Side-chain preferences of a minibinder against a bacterial SprT-like domain-containing protein

The site on this bacterial SprT-like domain-containing protein mixes strands with loops, and many of its side chains are long, flexible and charged. A binder has to fit this uneven surface while compensating for the water it displaces from polar groups.

Target sequence: MRDNKWLENLFDEMWEKYFFDVRRANQIEVKFSRKARTRLGSIRMTRDKKKSIILLNGLFRDSLIPTQVVEGVLAHEIVHYAHGFCSPLKRQHRHPHKGGVVKNEMVSRGLEHQYRIEKAWTKDNFVKEVSL

Starting 75-residue helical minibinder: SEEEDEELIDRIFEELDDLYVKTLTANAEELRAIMKRAKEIKKFIEENGLANALYYVVEVAEEVYELAKKRLAEQ

Predicted starting complex, target first:
Amino acid sequence: MRDNKWLENLFDEMWEKYFFDVRRANQIEVKFSRKARTRLGSIRMTRDKKKSIILLNGLFRDSLIPTQVVEGVLAHEIVHYAHGFCSPLKRQHRHPHKGGVVKNEMVSRGLEHQYRIEKAWTKDNFVKEVSL
Amino acid sequence: SEEEDEELIDRIFEELDDLYVKTLTANAEELRAIMKRAKEIKKFIEENGLANALYYVVEVAEEVYELAKKRLAEQ
């Protein structure tokens, strides 16, 4: 099983490769959460703004899940940080998910493959019980 | 404390996960209670100026509310 050290190493590699221009304006903690049913990843910031916390769903501890899926989820949260959501950086957008801002950012940074793999994996493997 | 804040936020997410699952089998009375609770959670976050820091909480609460509302309309 993957542990938090594995996730921290992947996060640092992703940041160096794809987000090297983004200032780390506070401490960033990255770790696995419990197996939440409503989300694959999240980011939040402490009240004093000194730390941001990126959580990846505990289901990703399973090493049979492709690393590139995990990269896609991580990149999504790092994009939020870069856009000023749950981080001390200047806010760049009114809403974190509207207008394709996350997809556009990931594509522009060379993360289109991870974006597509994560979307495909999520559709097949993480179905919210939402019926219209 | 920071640790107490993190525990509170984790409990809120756990509650929202439970509410989400409950909407799948809830009757009309339960759906109305779920809508009320989801709205209370969102209001708490917004009133404390935390909507940007905790936007995932707001998003999940909104999703739970809308799902419960839709299922209530199907009753």

All structures and binding changes described here are computed predictions, not measurements. Each design is built on and compared with the current lead, initially the starting binder, which meets the target through helices 1 and 3.

A53F, in helix 3, is predicted to be tolerated, with no real change in rank. Like alanine, phenylalanine touches target Met45 and shares a backbone hydrogen bond with it. The ring also reaches target Arg47 and Lys49, to no evident benefit, and Ala53 stays.

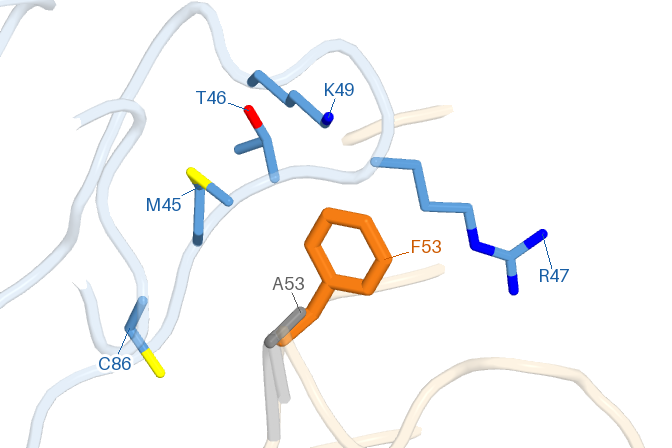
A53F near target Met45, Arg47 and Lys49, with the old side chain gray, the new one orange and target residues blue. In every panel, a dashed line is a polar contact in that particular model; some don't hold up in repeat predictions, and the text doesn't count them.

A53Y ranks level with the current lead and is not kept. Tyrosine lies against the same target residues as phenylalanine but loses the backbone hydrogen bond to Met45. Aromatic bulk appears to add little here.

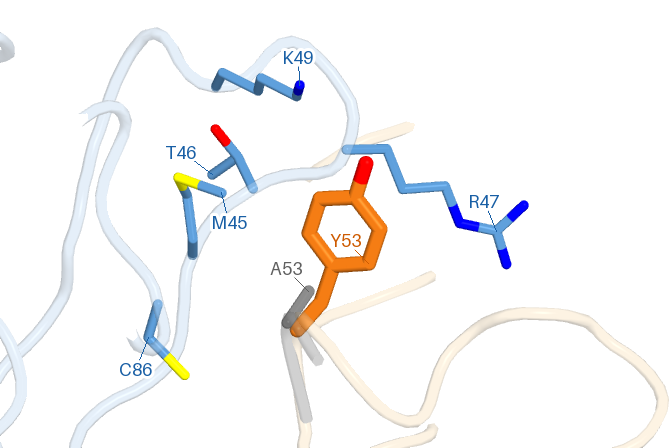
A53Y beside target Met45, Arg47 and Lys49.

D5G/D17S/V60L is predicted to destabilize the complex severely. In the current lead, binder Asp5 pairs with target Arg47, Asp17 with target Arg34 and Arg39, and Val60 touches target Thr38. The variant cannot be placed reliably. Removing acids from helix 1, opposite arginines, is a plausible cause, but no single mutation can be blamed.

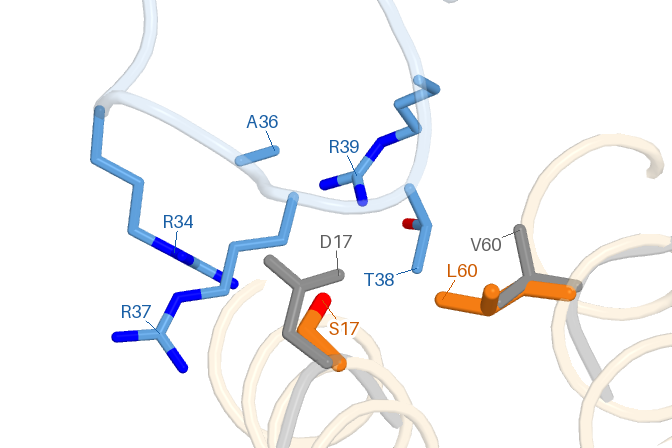
D17S and V60L laid onto the earlier pose, near target Arg34, Thr38 and Arg39.

Y20N, in helix 1, leaves predicted binding about the same and is set aside. Tyrosine rests against target Thr38 and Lys128 and hydrogen-bonds to the Glu129 backbone, whereas asparagine touches target Val130 in a shifted pose. The ring therefore seems dispensable.

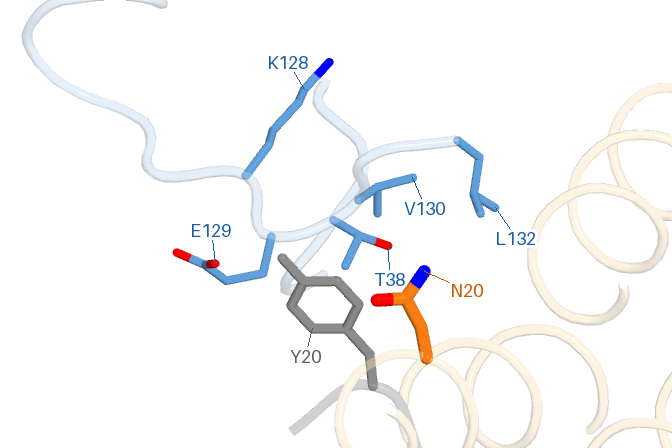
Y20N with target Thr38, Lys128, Glu129 and Val130.

F13D, in helix 1, is predicted to stabilize the complex. Phenylalanine merely lies against target Arg39, while aspartate forms salt bridges with Arg34 and Arg39 and a backbone hydrogen bond with Arg34. Pairing with these positive charges probably outweighs the contacts that binder Tyr56 loses with target Glu77 and His80. This design becomes the current lead.

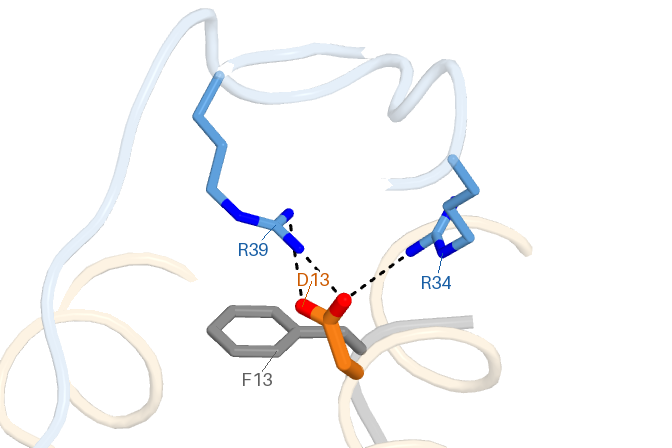
F13D with target Arg34 and Arg39.

D17I/A53I/L54F ranks lower and is dropped. Binder Ile17 touches target Thr38 but cannot reproduce aspartate's polar bonds, and in the shifted pose binder Asp13 loses target Arg34. Binder Ile53 keeps the backbone bond to target Met45, and Phe54 spreads over target Ser42 to Arg44. The lost polar contacts may be responsible, although the mutations are not separated.

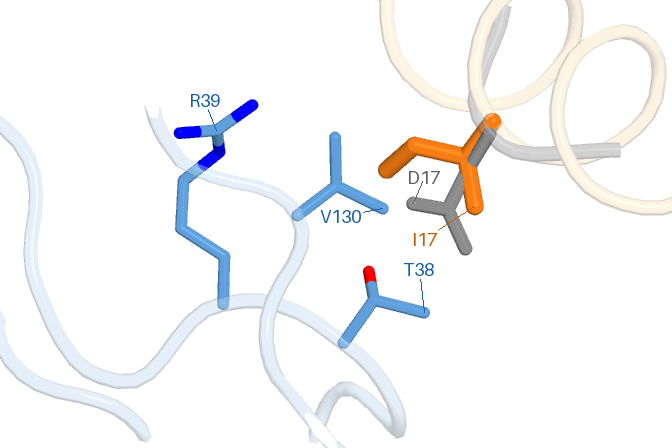
D17I near target Thr38, Arg39 and Val130, with the old binder laid onto the new pose.

N52L, in the loop before helix 3, is predicted to be neutral. A hydrogen bond to target Arg91 gives way to glancing contact with Cys86 and Arg91, which suggests that the bond contributes little. The current lead is unchanged.

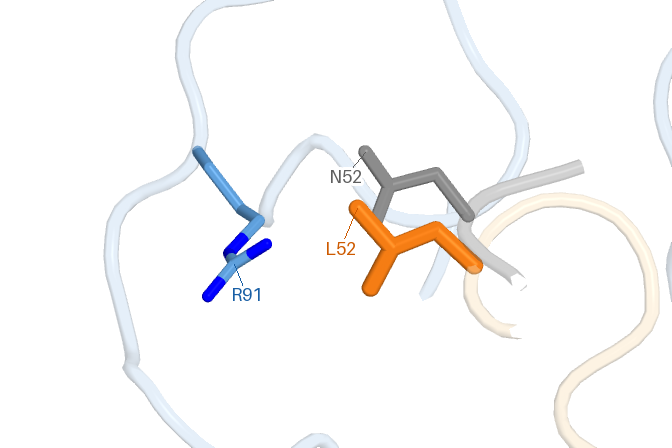
N52L beside target Arg91.

D17F/E59I/V60I is predicted to bind far worse, and no dependable model of the complex emerges. It removes the carboxylates through which binder Asp17 holds target Arg34 and the Arg37 and Thr38 backbone, and Glu59 bonds to target His97. It also enlarges binder Val60 next to target Thr38. Nonpolar side chains cannot replace those bonds, though each mutation's share is unknown.

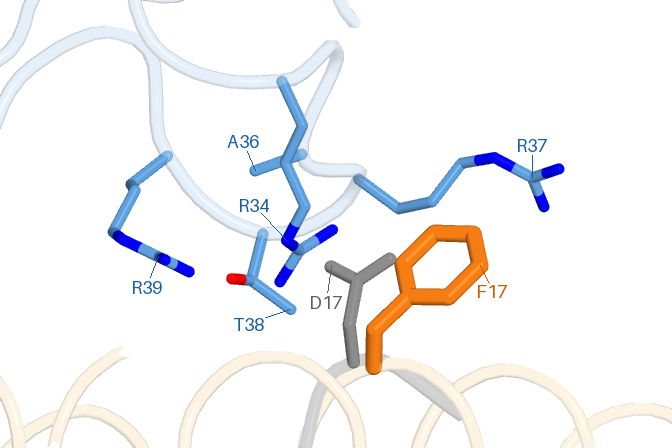
D17F laid onto the earlier pose, among target Arg34, Arg37 and Thr38.

V60Y, in helix 3, is predicted to be damaging. Tyrosine keeps valine's contact with target Thr38 and adds a hydrogen bond to it. However, binder Asp17 loses its bond to the Thr38 backbone and its packing against target Ala36 and Arg37, while gaining a salt bridge to Arg39. The larger ring may disturb its neighbor's fit, and Val60 stays.

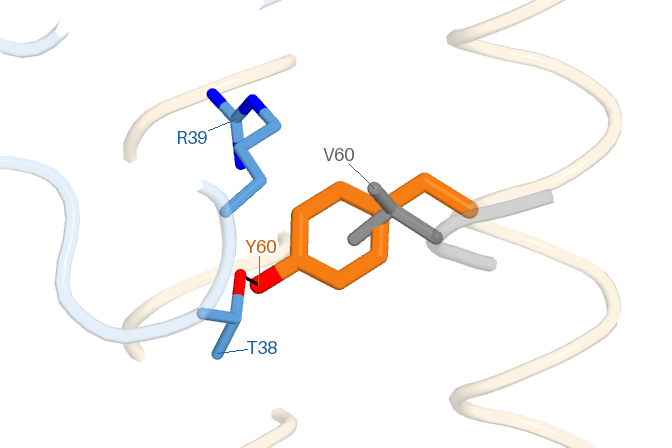
V60Y with target Thr38 and Arg39.

E59N, also in helix 3, ranks lower. Glutamate hydrogen-bonds to target His97, which the shorter asparagine only grazes, and binder Val60 and Leu67 lose contact with target Thr38 and Glu129, respectively. The cost probably comes from giving up contacts with nothing in return.

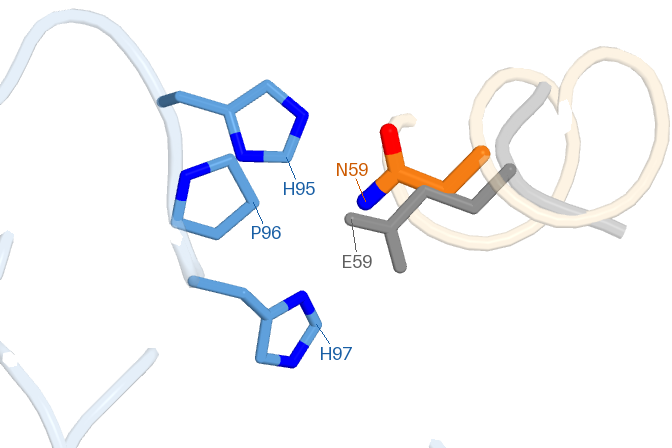
E59N near target His95, Pro96 and His97.

D17Y is predicted to destabilize the complex. Its pose is too uncertain to assign contacts, but this single mutation suggests that a small acid matters beside target Arg34 and the backbone of Arg37 and Thr38.

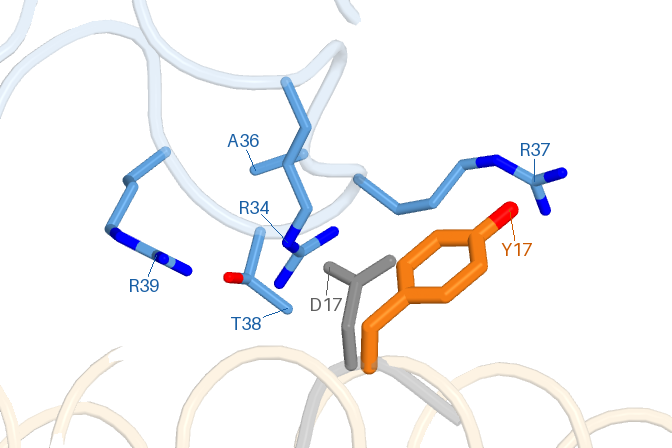
D17Y laid onto the earlier pose, near target Arg34, Arg37 and Thr38.

E14W, in helix 1, makes no appreciable difference to predicted binding and is not retained. Both side chains lean on target Arg34, and the larger indole finds no additional partner.

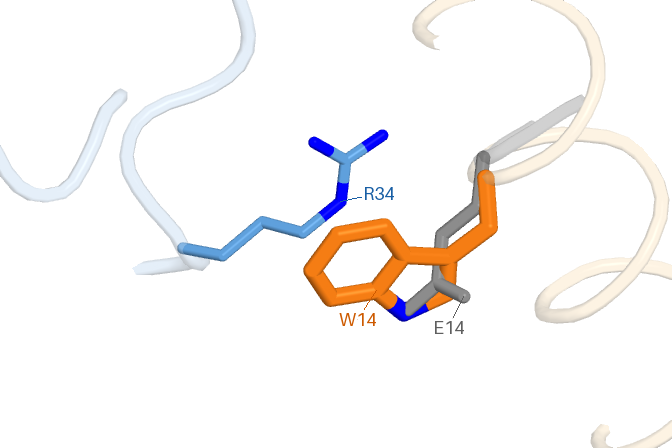
E14W beside target Arg34.

Y20K is predicted to be advantageous and joins the current lead. Lysine keeps contact with target Thr38 and trades Arg37, Lys128 and the Glu129 backbone for Val130. Binder Asp17 also settles against target Thr38, and Leu67 against target Leu132. Since asparagine was neutral in the starting binder, ring removal alone is an unlikely explanation. Lysine's length, or its charge near target Glu129, may help, although no salt bridge is modelled.

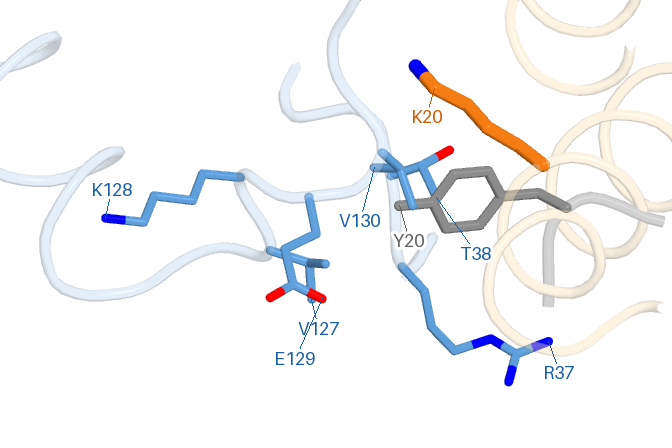
Y20K with target Thr38, Glu129 and Val130.

With N52E, the design is predicted to bind better. Asparagine here only brushes target Cys86 and Arg91, whereas glutamate forms a salt bridge with target Lys49. Given the neutral result for leucine, the negative charge is the likely benefit. Glu52 is carried forward.

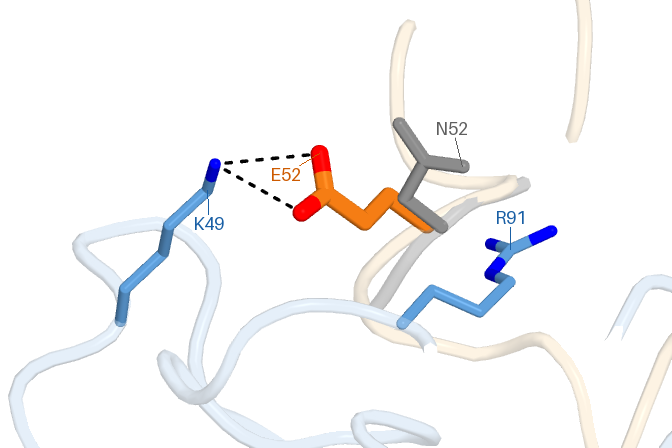
N52E with target Lys49 and Arg91.

Y56S, in helix 3, ranks higher and becomes the current lead. Tyrosine lies against target Arg39 and Ser42 and bonds to the Gly41 backbone, while serine bonds to the backbone of target Ile43, in a strand. Binder Asp13 gains a salt bridge to target Arg44, and Lys20 a hydrogen bond to the target's Val130 backbone. The small side chain may let the helices seat more comfortably.

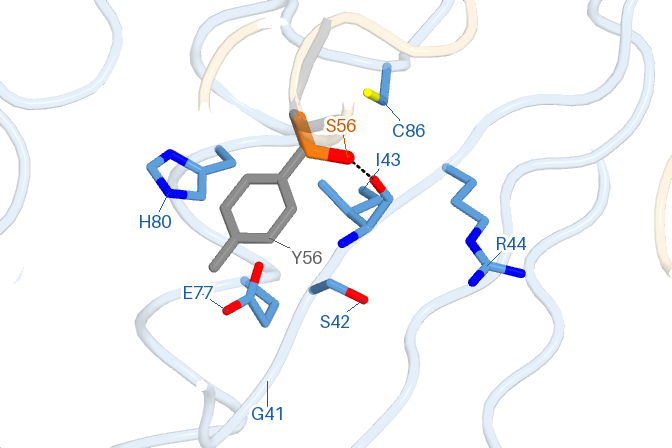
Y56S near target Gly41, Ser42, Ile43 and Arg44.

L50W, in the binder loop, is predicted to be tolerated without gain. Tryptophan rests on target Arg47 as leucine does, while binder Asn48 loses its backbone hydrogen bond to that arginine. Leu50 remains.

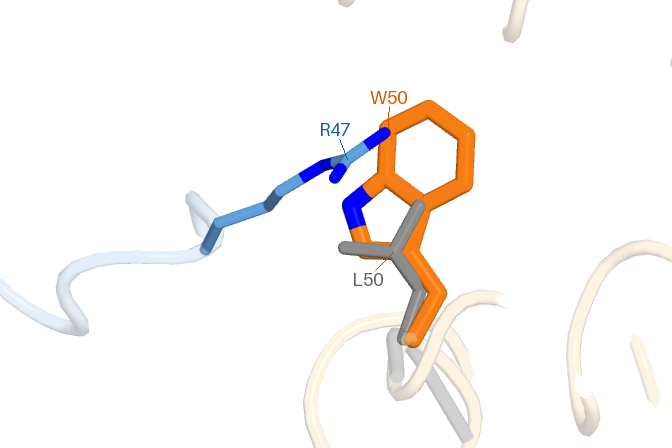
L50W beside target Arg47.

D18L, in helix 1, ranks about the same and is not adopted. A salt bridge to target Arg37 is reduced to a marginal touch, so not every charge pair appears to matter equally.

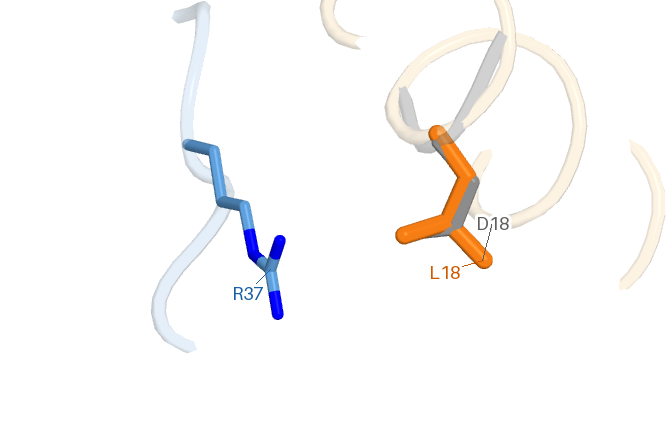
D18L beside target Arg37.

D17Y, now made on the updated lead, is predicted to be severely damaging. Aspartate nestles against target Arg34, Ala36, Arg37 and Thr38, secured by a salt bridge and by hydrogen bonds to backbone and side chain. Tyrosine retains only contact with Arg37, the pose moves, and binder Asp13 loses target Arg44. The loop seems to need a compact carboxylate.

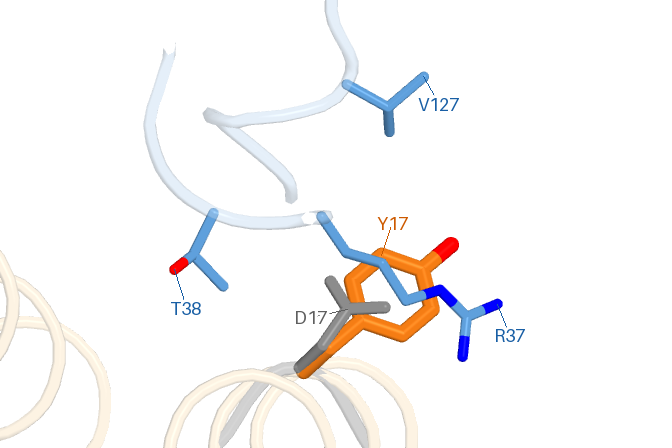
D17Y near target Arg37, Thr38 and Val127, with the old binder laid onto the new pose.

L24H/Y55G/E59L is predicted to stabilize the complex and is kept. In helix 1, His24 hydrogen-bonds to target Glu129, where leucine touched Glu129 and Val130. In helix 3, Gly55 largely vacates target Phe85 and Pro96, and Leu59 covers them, giving up glutamate's bond to His97. Unlike asparagine, leucine may repay that loss with nonpolar packing in the space tyrosine leaves, but no mutation can be credited alone.

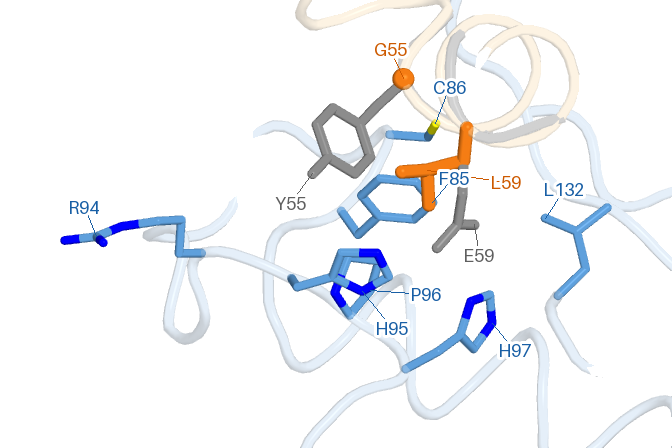
E59L and Y55G near target Phe85, Pro96 and His97.

The highest-ranked design carries F13D/Y20K/L24H/N52E/Y55G/Y56S/E59L and is predicted to bind far better than the start.

Its sequence: SEEEDEELIDRIDEELDDLKVKTHTANAEELRAIMKRAKEIKKFIEENGLAEALGSVVLVAEEVYELAKKRLAEQ

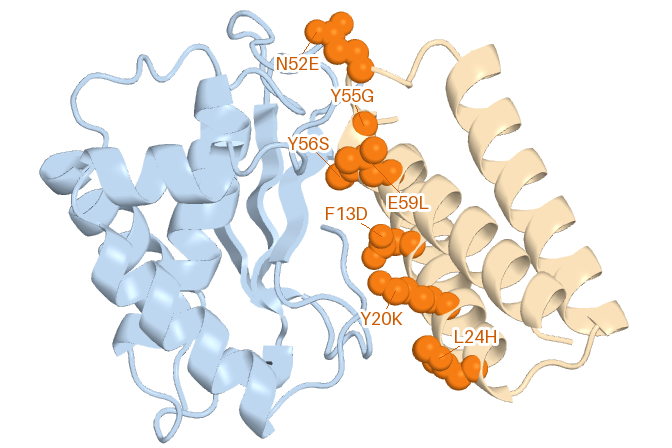
The final complex, with the target pale blue, the binder pale orange and side chains that differ from the start as orange spheres.

The predictions favor a binder that presents small acids to the target loop from Arg34 to Arg39. Binder Asp17, which bonds to the loop backbone, is the clearest requirement, supported by Asp13. They also favor glutamate at binder position 52 opposite target Lys49, lysine at 20 near target Thr38 and Glu129, and a small hydroxyl at 56 against the target's Ile43 backbone. Leucine at 59 over target Phe85 and Pro96 is supported only in combination with binder Gly55 and His24. The predictions argue against bulky or nonpolar residues at binder position 17, tyrosine at 60, and removing the hydrogen bond at 59 without a replacement contact, while larger aromatic side chains at 14, 50 and 53 bring no expected gain.